# Designing an antibody Fv against a 2Fe-2S ferredoxin-type protein

The target is a 2Fe-2S ferredoxin-type domain-containing protein from unclassified Candidatus Gracilibacteria.

Target sequence, possibly a single domain (residues carry no prefix): MITIKDSNGNILKELPADLNKTLLEQLTEAGIDIPAACYTGVCGACMCEIEKGSDKINKNFTGEEGFPTDETEVMTCIAGITDPDAEIILKNIY

Starting Fv (heavy chain H: and light chain L:, each numbered sequentially): VH: EVQLQQSGAELVRPGASVKLSCTASGFTSTKYFMHWVKQRPEQGLEWIGRIRPKSGRTRYAPKFQDKATITADTSSNTAYLQLSSLTSEDTAVYYCTRHDFYGDEIKFYWGQGTTLTVSS VL: DIQMTQTTSSLSASLGDRVTISCRASQDIRINPNWYQQKPDGTVKLLIYYDGYLESGVPSRFSGSGSGTDYSLTISNLEQEDIATYFCQQFSKPPLTFGGGTKLEIK

Here is the predicted structure of the unmutated complex.
């Protein structure tokens, strides 16, 4: 289960996890407007905060390394979920 | 509007170290990276590395891994570039850039450059 | 590391001309490189970022295009203020390498 919040902490959407897609793809398909530009983990536009489930996120899902993020941040364009039963809470930084 | 002010020109001897600074003014947020770039007339522009000031995490180009140290102080909106074991190859203009990534606008701001001269 | 090559190091054109500055990557970079303008006084600004987006405040006579390994900056209706050196920079994979630059002069 992925929960995405706006920058104020309000829940925007809850969606089932898909292990075959990036976080960005899943959020975009669910109608959540996450900015993206480079799709390589370099530019930061697709960054979200991780409130829960950071240990269930593969930050190198696409094989792109991008730039290192701290434990509470993820580049959604290159990251994926490792566990279909994970509880993931993301917060939009915009 | 963000403006970047870099520290003044430096004249240093080989073997010394130097620390350059870059201070942002105007609108500030935590949603940015700071980059450092070296420019020599015959070598063009070279990316030195990047810092995420919120976390302090850095990434360097391999050729600068043992030469450069990038740090940041978010309370003063200042990033630093320290260069060690200076040689004549380090004589260059050094730019800082601020890469803001909030909203759907991507902004790159450039400092005015700092001239470093390494001379005996 | 990804090498960015601007084979033309200097270029001369007339006011009102259309010029194209090339940038070639040593491997597929997936998105357009950033393009920067450096004025003779050293001032640098971003013109084009990522997938060819025009930075705000930049005249529409500037455009970026290309795919795979071959990219270009096009400047139409050259003006005196366009005298500068133009650099590409890839943002696909660290280190974030630059092209060698193309100096544009107006005759």

Every structure and outcome here reflects a computational prediction of the interface, and none comes from an experiment.

## Design 1: H:Lys31 and H:Tyr102

With aspartate in place of H:Lys31 and phenylalanine in place of H:Tyr102, predicted affinity decreases. Originally the CDR-H1 lysine rests against target Ile93, and the CDR-H3 tyrosine grazes Tyr94. The mutant cannot be placed reliably, so its contacts cannot tell us whether the reversed charge or the missing hydroxyl matters. The starting Fv stays ahead.

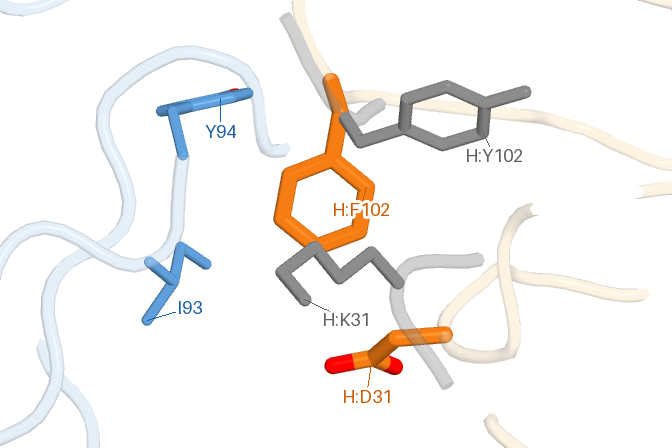
Aspartate in place of H:Lys31 and phenylalanine in place of H:Tyr102, with old side chains gray, new ones orange, and target Ile93 and Tyr94 blue. Each close-up shows one of several predicted models, with close polar atoms joined by dashes; some don't hold up in repeat predictions, and the text doesn't count them.

## Design 2: L:Tyr50

Tryptophan goes in place of L:Tyr50, and the modelled interface improves greatly. The CDR-L2 tyrosine lies against target Ala37, Cys38 and Cys43, while tryptophan keeps Ala37 and Cys43. Elsewhere, the backbones of H:Gly103 and L:Ser92 gain hydrogen bonds to Tyr94 and Thr40 respectively, although some heavy-chain packing is lost.

The broad indole may cover these small side chains better and help the neighbouring loops settle. This becomes the best design so far.

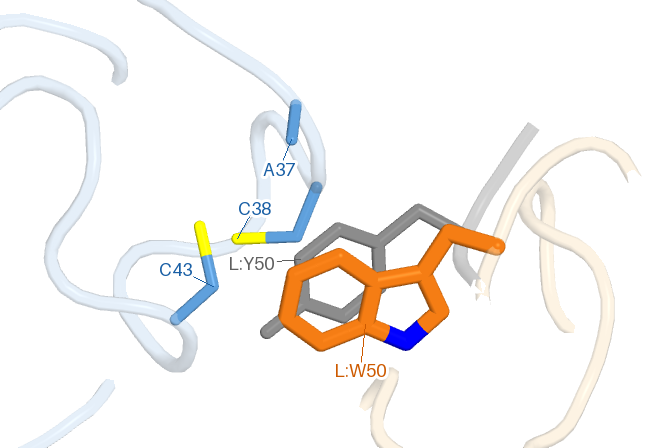
Tryptophan in place of L:Tyr50, beside target Ala37, Cys38 and Cys43.

## Design 3: H:Arg52 and H:Gly103

Lysine in place of H:Arg52, together with isoleucine in place of H:Gly103, is predicted to weaken binding sharply. In CDR-H2, lysine preserves arginine's contact with target Met47 and its salt bridge to Glu73. In CDR-H3, isoleucine loses the backbone hydrogen bond to Tyr94 and finds no lasting partner.

The binder shifts, and H:Arg59 loses its salt bridge to Glu65. A branched residue may distort the loop where glycine fits, but neither mutation is tested alone. Both are dropped.

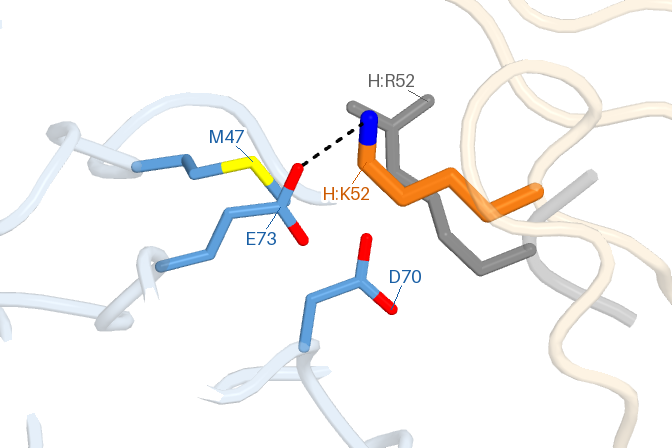
Lysine in place of H:Arg52, with target Met47, Asp70 and Glu73.

## Design 4: L:Phe91 and L:Leu96

Predicted affinity decreases steeply with leucine in place of L:Phe91 and methionine in place of L:Leu96. Before these CDR-L3 changes, L:Leu96 sits against target Val42 and Phe67, and L:Phe91 skims Thr40 and Val42. Afterwards the binding orientation is uncertain. Both replacements are hydrophobic, so shape may matter here as well as greasiness. Neither is kept.

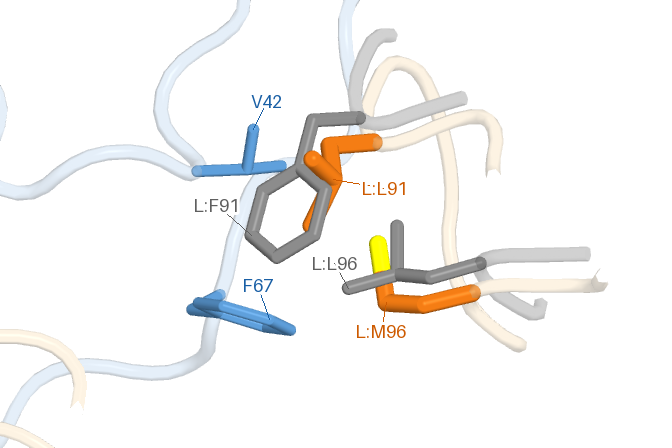
Leucine in place of L:Phe91 and methionine in place of L:Leu96, near target Val42 and Phe67.

## Design 5: H:Lys31 and H:Phe101

This design has serine in place of H:Lys31 and histidine in place of H:Phe101, and the modelled interface deteriorates badly. In the best design so far, the lysine meets target Ile93 and Tyr94, while the CDR-H3 phenylalanine covers Gly44 and Met47. Smaller polar residues plausibly cover this surface less well, but there is no trustworthy mutant complex to confirm that. The pair is discarded.

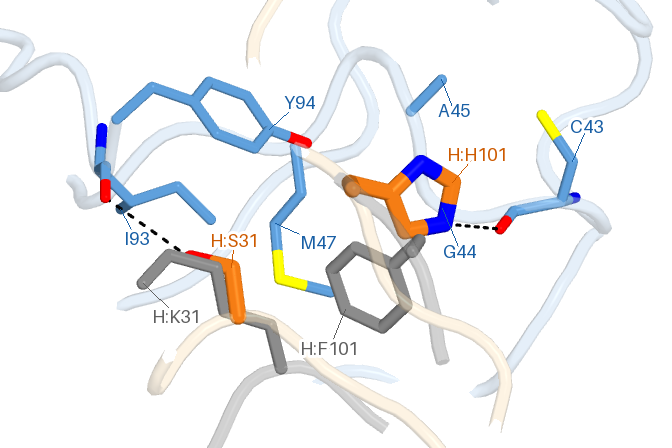
Serine in place of H:Lys31 and histidine in place of H:Phe101, with target residues including Gly44, Met47, Ile93 and Tyr94.

## Design 6: H:Asp104 and L:Ile31

With tryptophan in place of H:Asp104 and asparagine in place of L:Ile31, predicted affinity increases. The CDR-H3 aspartate only brushes target Pro35, whereas tryptophan lies against Pro35 and Asp33 and hydrogen-bonds to the latter. In CDR-L1, asparagine gives up isoleucine's contact with Cys38. The H:Gly103 bond to Tyr94 also disappears.

Tryptophan looks the likelier contributor, since it removes a negative charge near Asp33 and offers proline an aromatic face, though the pairing leaves that unproven. Both mutations carry forward.

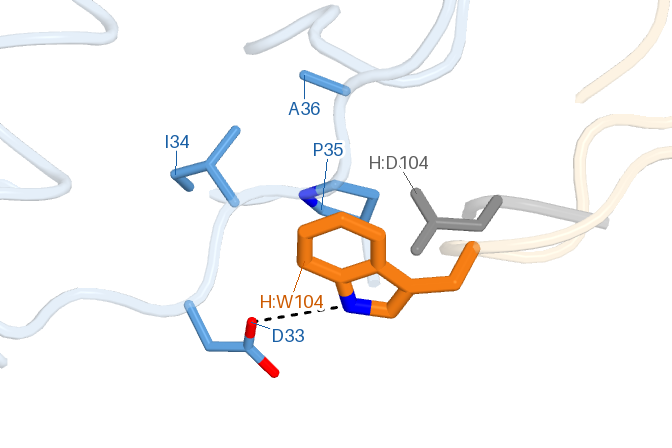
Tryptophan in place of H:Asp104, alongside target Asp33, Ile34, Pro35 and Ala36.

## Design 7: H:Arg59 and L:Lys93

Asparagine in place of H:Arg59 and histidine in place of L:Lys93 leave predicted affinity about the same. The CDR-H2 arginine's salt bridge to target Glu65 and hydrogen bond to the Gly66 backbone vanish, while asparagine keeps Phe67 and adds Pro68. In CDR-L3, histidine reaches Thr40, where lysine had only glancing contacts with Val42 and Glu65. Gains may offset losses, and the best design so far is unchanged.

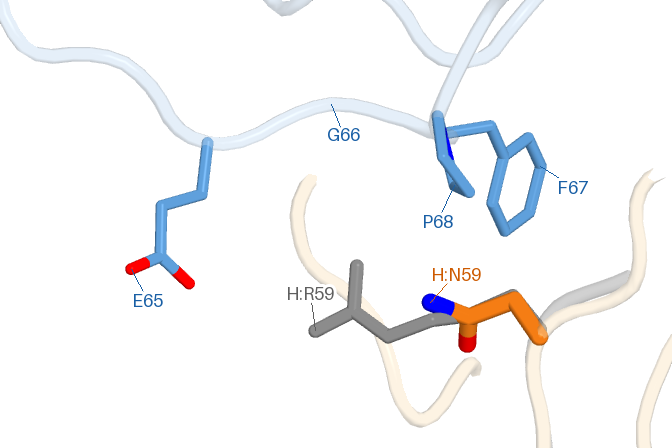
Asparagine in place of H:Arg59, near target Glu65, Gly66, Phe67 and Pro68.

## Design 8: H:Phe33 and H:Trp104

Putting leucine in place of H:Phe33 and arginine in place of H:Trp104 makes the modelled interface deteriorate markedly. The CDR-H1 position moves from target Gly44 to Phe67 and Pro68. Arginine forms a salt bridge with Asp33, bonds to its backbone, and contacts Pro35 and Tyr94.

However, the binder repositions, and both framework H:Trp47 and CDR-H2 H:Arg50 lose Phe67. The new charge pair apparently cannot make up for the wider rearrangement, so both mutations are left behind.

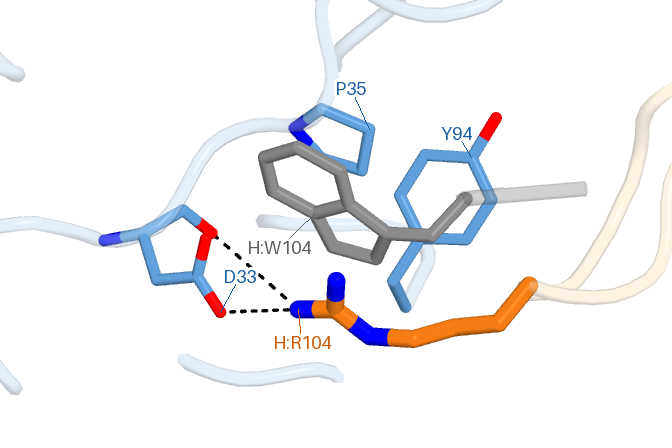
Arginine in place of H:Trp104 near target Asp33, Pro35 and Tyr94, with the old binder superimposed on the new pose.

## Design 9: H:Ser55 and L:Lys93

Lysine in place of H:Ser55 plus tyrosine in place of L:Lys93 is predicted to weaken binding. Like serine, the new CDR-H2 lysine touches target Asp70, but it forms no salt bridge despite the opposite charges. Tyrosine picks up Thr40, and H:Arg50 switches its hydrogen bond from the Val42 backbone to that of Pro68. That switch also occurs in Design 7, so the contacts do not clearly explain the decline. Neither mutation stays.

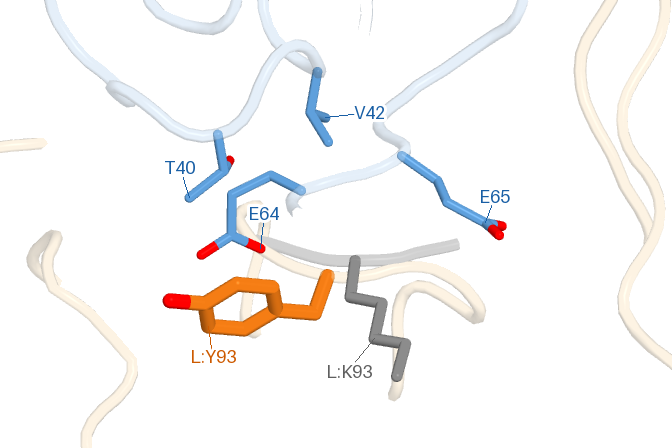
Tyrosine in place of L:Lys93, with target Thr40, Val42, Glu64 and Glu65.

## Design 10: H:Phe108

Predicted affinity decreases with tyrosine in place of H:Phe108. Neither residue makes stable contact with the target from this CDR-H3 position, and a new contact between H:Arg57 and target Thr69 does not explain a loss. The hydroxyl might disturb the antibody's own packing. Phenylalanine is retained.

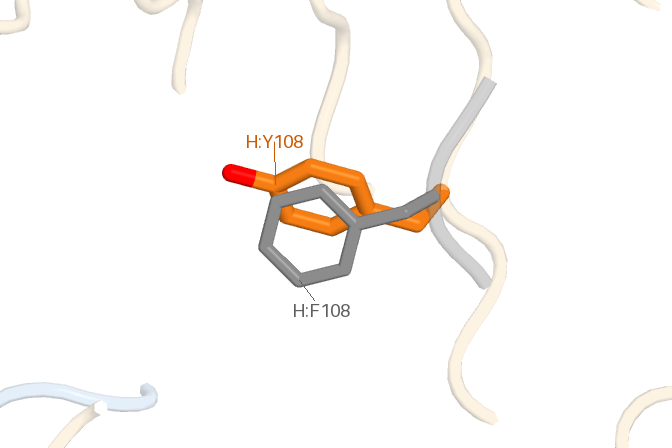
Tyrosine in place of H:Phe108, with no target residue close enough to draw.

## Design 11: H:Ser55

With proline in place of H:Ser55, the modelled interface deteriorates severely. Proline still touches target Asp70, but neighbouring H:Lys54 loses its salt bridge to Glu49, H:Arg50 its bond to the Val42 backbone, and H:Phe33 its contact with Gly44. Proline restricts the backbone and lacks an amide hydrogen, so it probably bends CDR-H2 out of a useful shape. Serine stays.

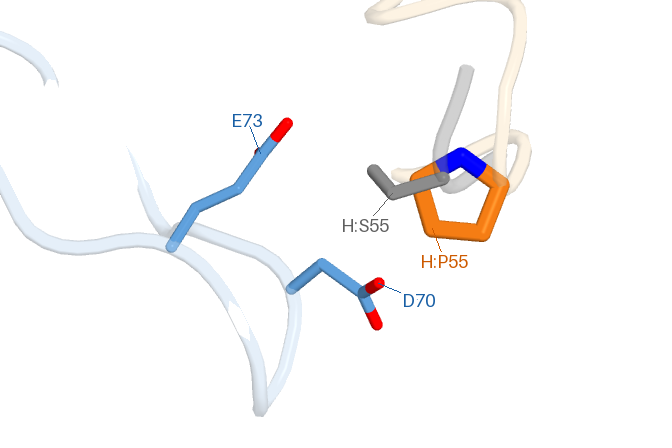
Proline in place of H:Ser55, near target Asp70 and Glu73.

## Design 12: H:Lys54 and H:His99

Arginine in place of H:Lys54, combined with leucine in place of H:His99, is predicted to strengthen binding. Lysine pairs only with target Glu49, whereas arginine bridges Glu49 and Glu73 and hydrogen-bonds to Thr72. Its broad guanidinium group seems well suited to this acidic cluster.

In CDR-H3, leucine loses histidine's hydrogen bond to the Cys43 backbone and scarcely reaches that residue. Meanwhile, H:Lys31 gains bonds to the backbones of Ala45 and Met47. The contributions cannot be separated, and both mutations join the best design so far.

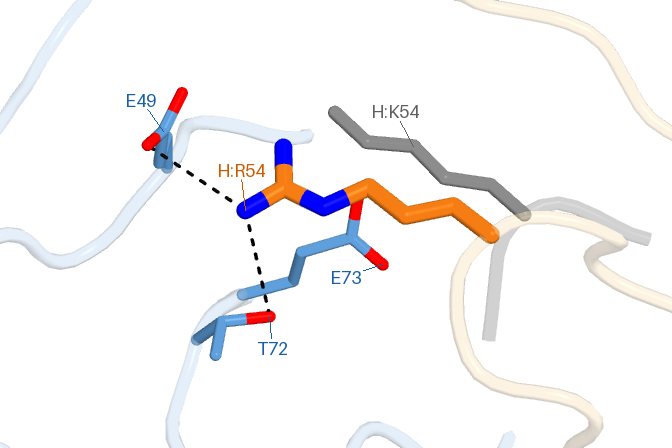
Arginine in place of H:Lys54, with target Glu49, Thr72 and Glu73.

## Design 13: H:Trp104

Proline goes in place of H:Trp104, and predicted affinity decreases sharply. By now tryptophan spans target Asp33, Pro35 and Ala36 and donates a hydrogen bond to Asp33. Proline keeps only a faint contact with Pro35. This single change supports the value of the indole, although proline may also strain the loop. Tryptophan remains.

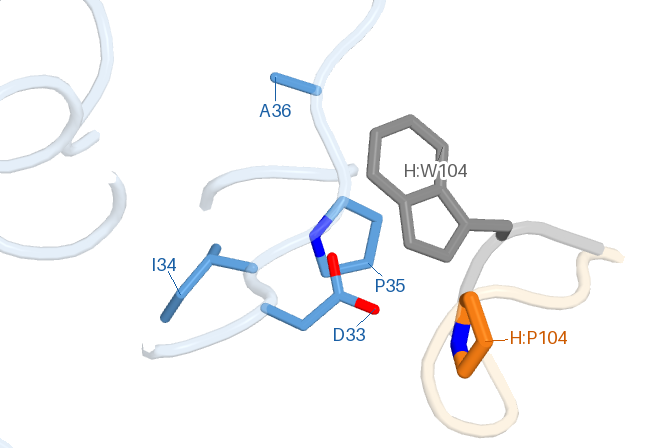
Proline in place of H:Trp104, beside target Asp33 through Ala36.

## Design 14: H:Tyr32 and L:Lys93

The modelled interface holds roughly steady with asparagine in place of H:Tyr32 and tyrosine in place of L:Lys93. The CDR-H1 position has no persistent target contact before or after. Tyrosine again reaches target Thr40, where lysine now has no stable partner. As in Designs 7 and 9, gaining this contact comes with no net benefit, and the pair is not adopted.

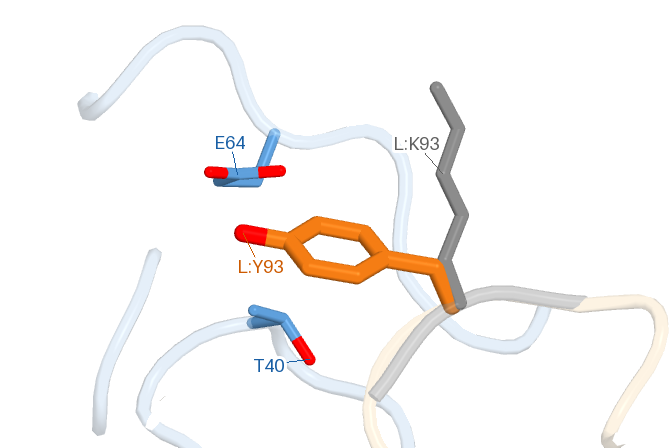
Tyrosine in place of L:Lys93, near target Thr40 and Glu64.

## Design 15: H:Arg52 and H:Trp104

Methionine in place of H:Arg52 and glutamine in place of H:Trp104 are predicted to weaken binding greatly. Methionine keeps target Met47 but loses Phe67 and the Glu73 salt bridge. Glutamine still hydrogen-bonds to Asp33 but lacks tryptophan's packing against Asp33, Pro35 and Ala36. H:Lys31 and H:Phe33 also lose Met47. Each replacement appears to do only part of the original's job, and neither is kept.

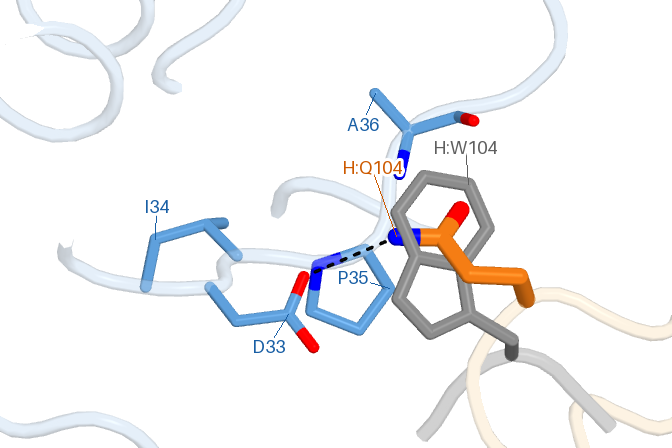
Glutamine in place of H:Trp104, alongside target Asp33 through Ala36.

## The final design

Design 12 is the best overall, with a confidently modelled interface that improves greatly on the start. It carries tryptophan in place of both L:Tyr50 and H:Asp104, asparagine in place of L:Ile31, arginine in place of H:Lys54, and leucine in place of H:His99.

Final sequence: VH: EVQLQQSGAELVRPGASVKLSCTASGFTSTKYFMHWVKQRPEQGLEWIGRIRPRSGRTRYAPKFQDKATITADTSSNTAYLQLSSLTSEDTAVYYCTRLDFYGWEIKFYWGQGTTLTVSS VL: DIQMTQTTSSLSASLGDRVTISCRASQDIRNNPNWYQQKPDGTVKLLIYWDGYLESGVPSRFSGSGSGTDYSLTISNLEQEDIATYFCQQFSKPPLTFGGGTKLEIK

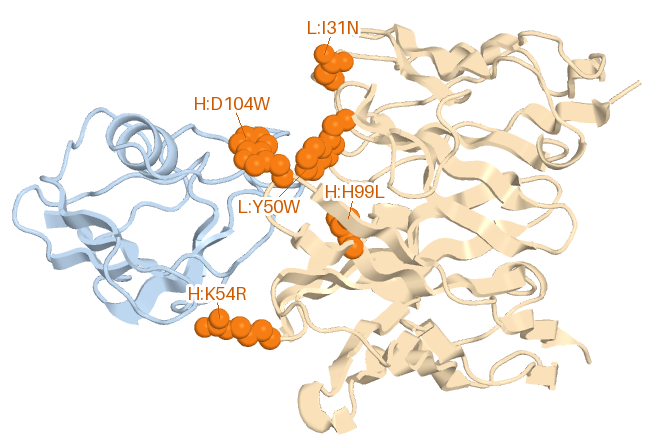
The final complex, with the target pale blue, the binder pale orange, and side chains that differ from the start as orange spheres.

## What this target wants from a binder

The predictions favor large aromatics over the target's small loop residues. L:Trp50, which ends up against Ala37 and Ala45, has the clearest support. H:Trp104 combines packing on Pro35 and Ala36 with a hydrogen bond to Asp33, while H:Phe33 and H:Phe101 cover the region around Gly44.

Opposite the acidic patch, the favored design is rich in arginine: H:Arg52 pairs with Glu73, and H:Arg54 with Glu49 and Glu73. The H:Arg59 salt bridge looks more negotiable.

The predictions argue against proline at H:55 or H:104 and tyrosine at H:108. Less certainly, because the mutations come in pairs, they favor keeping H:Lys31, H:Gly103, L:Phe91 and L:Leu96. They also suggest avoiding a new contact that comes at the expense of loop shape or the surrounding packing.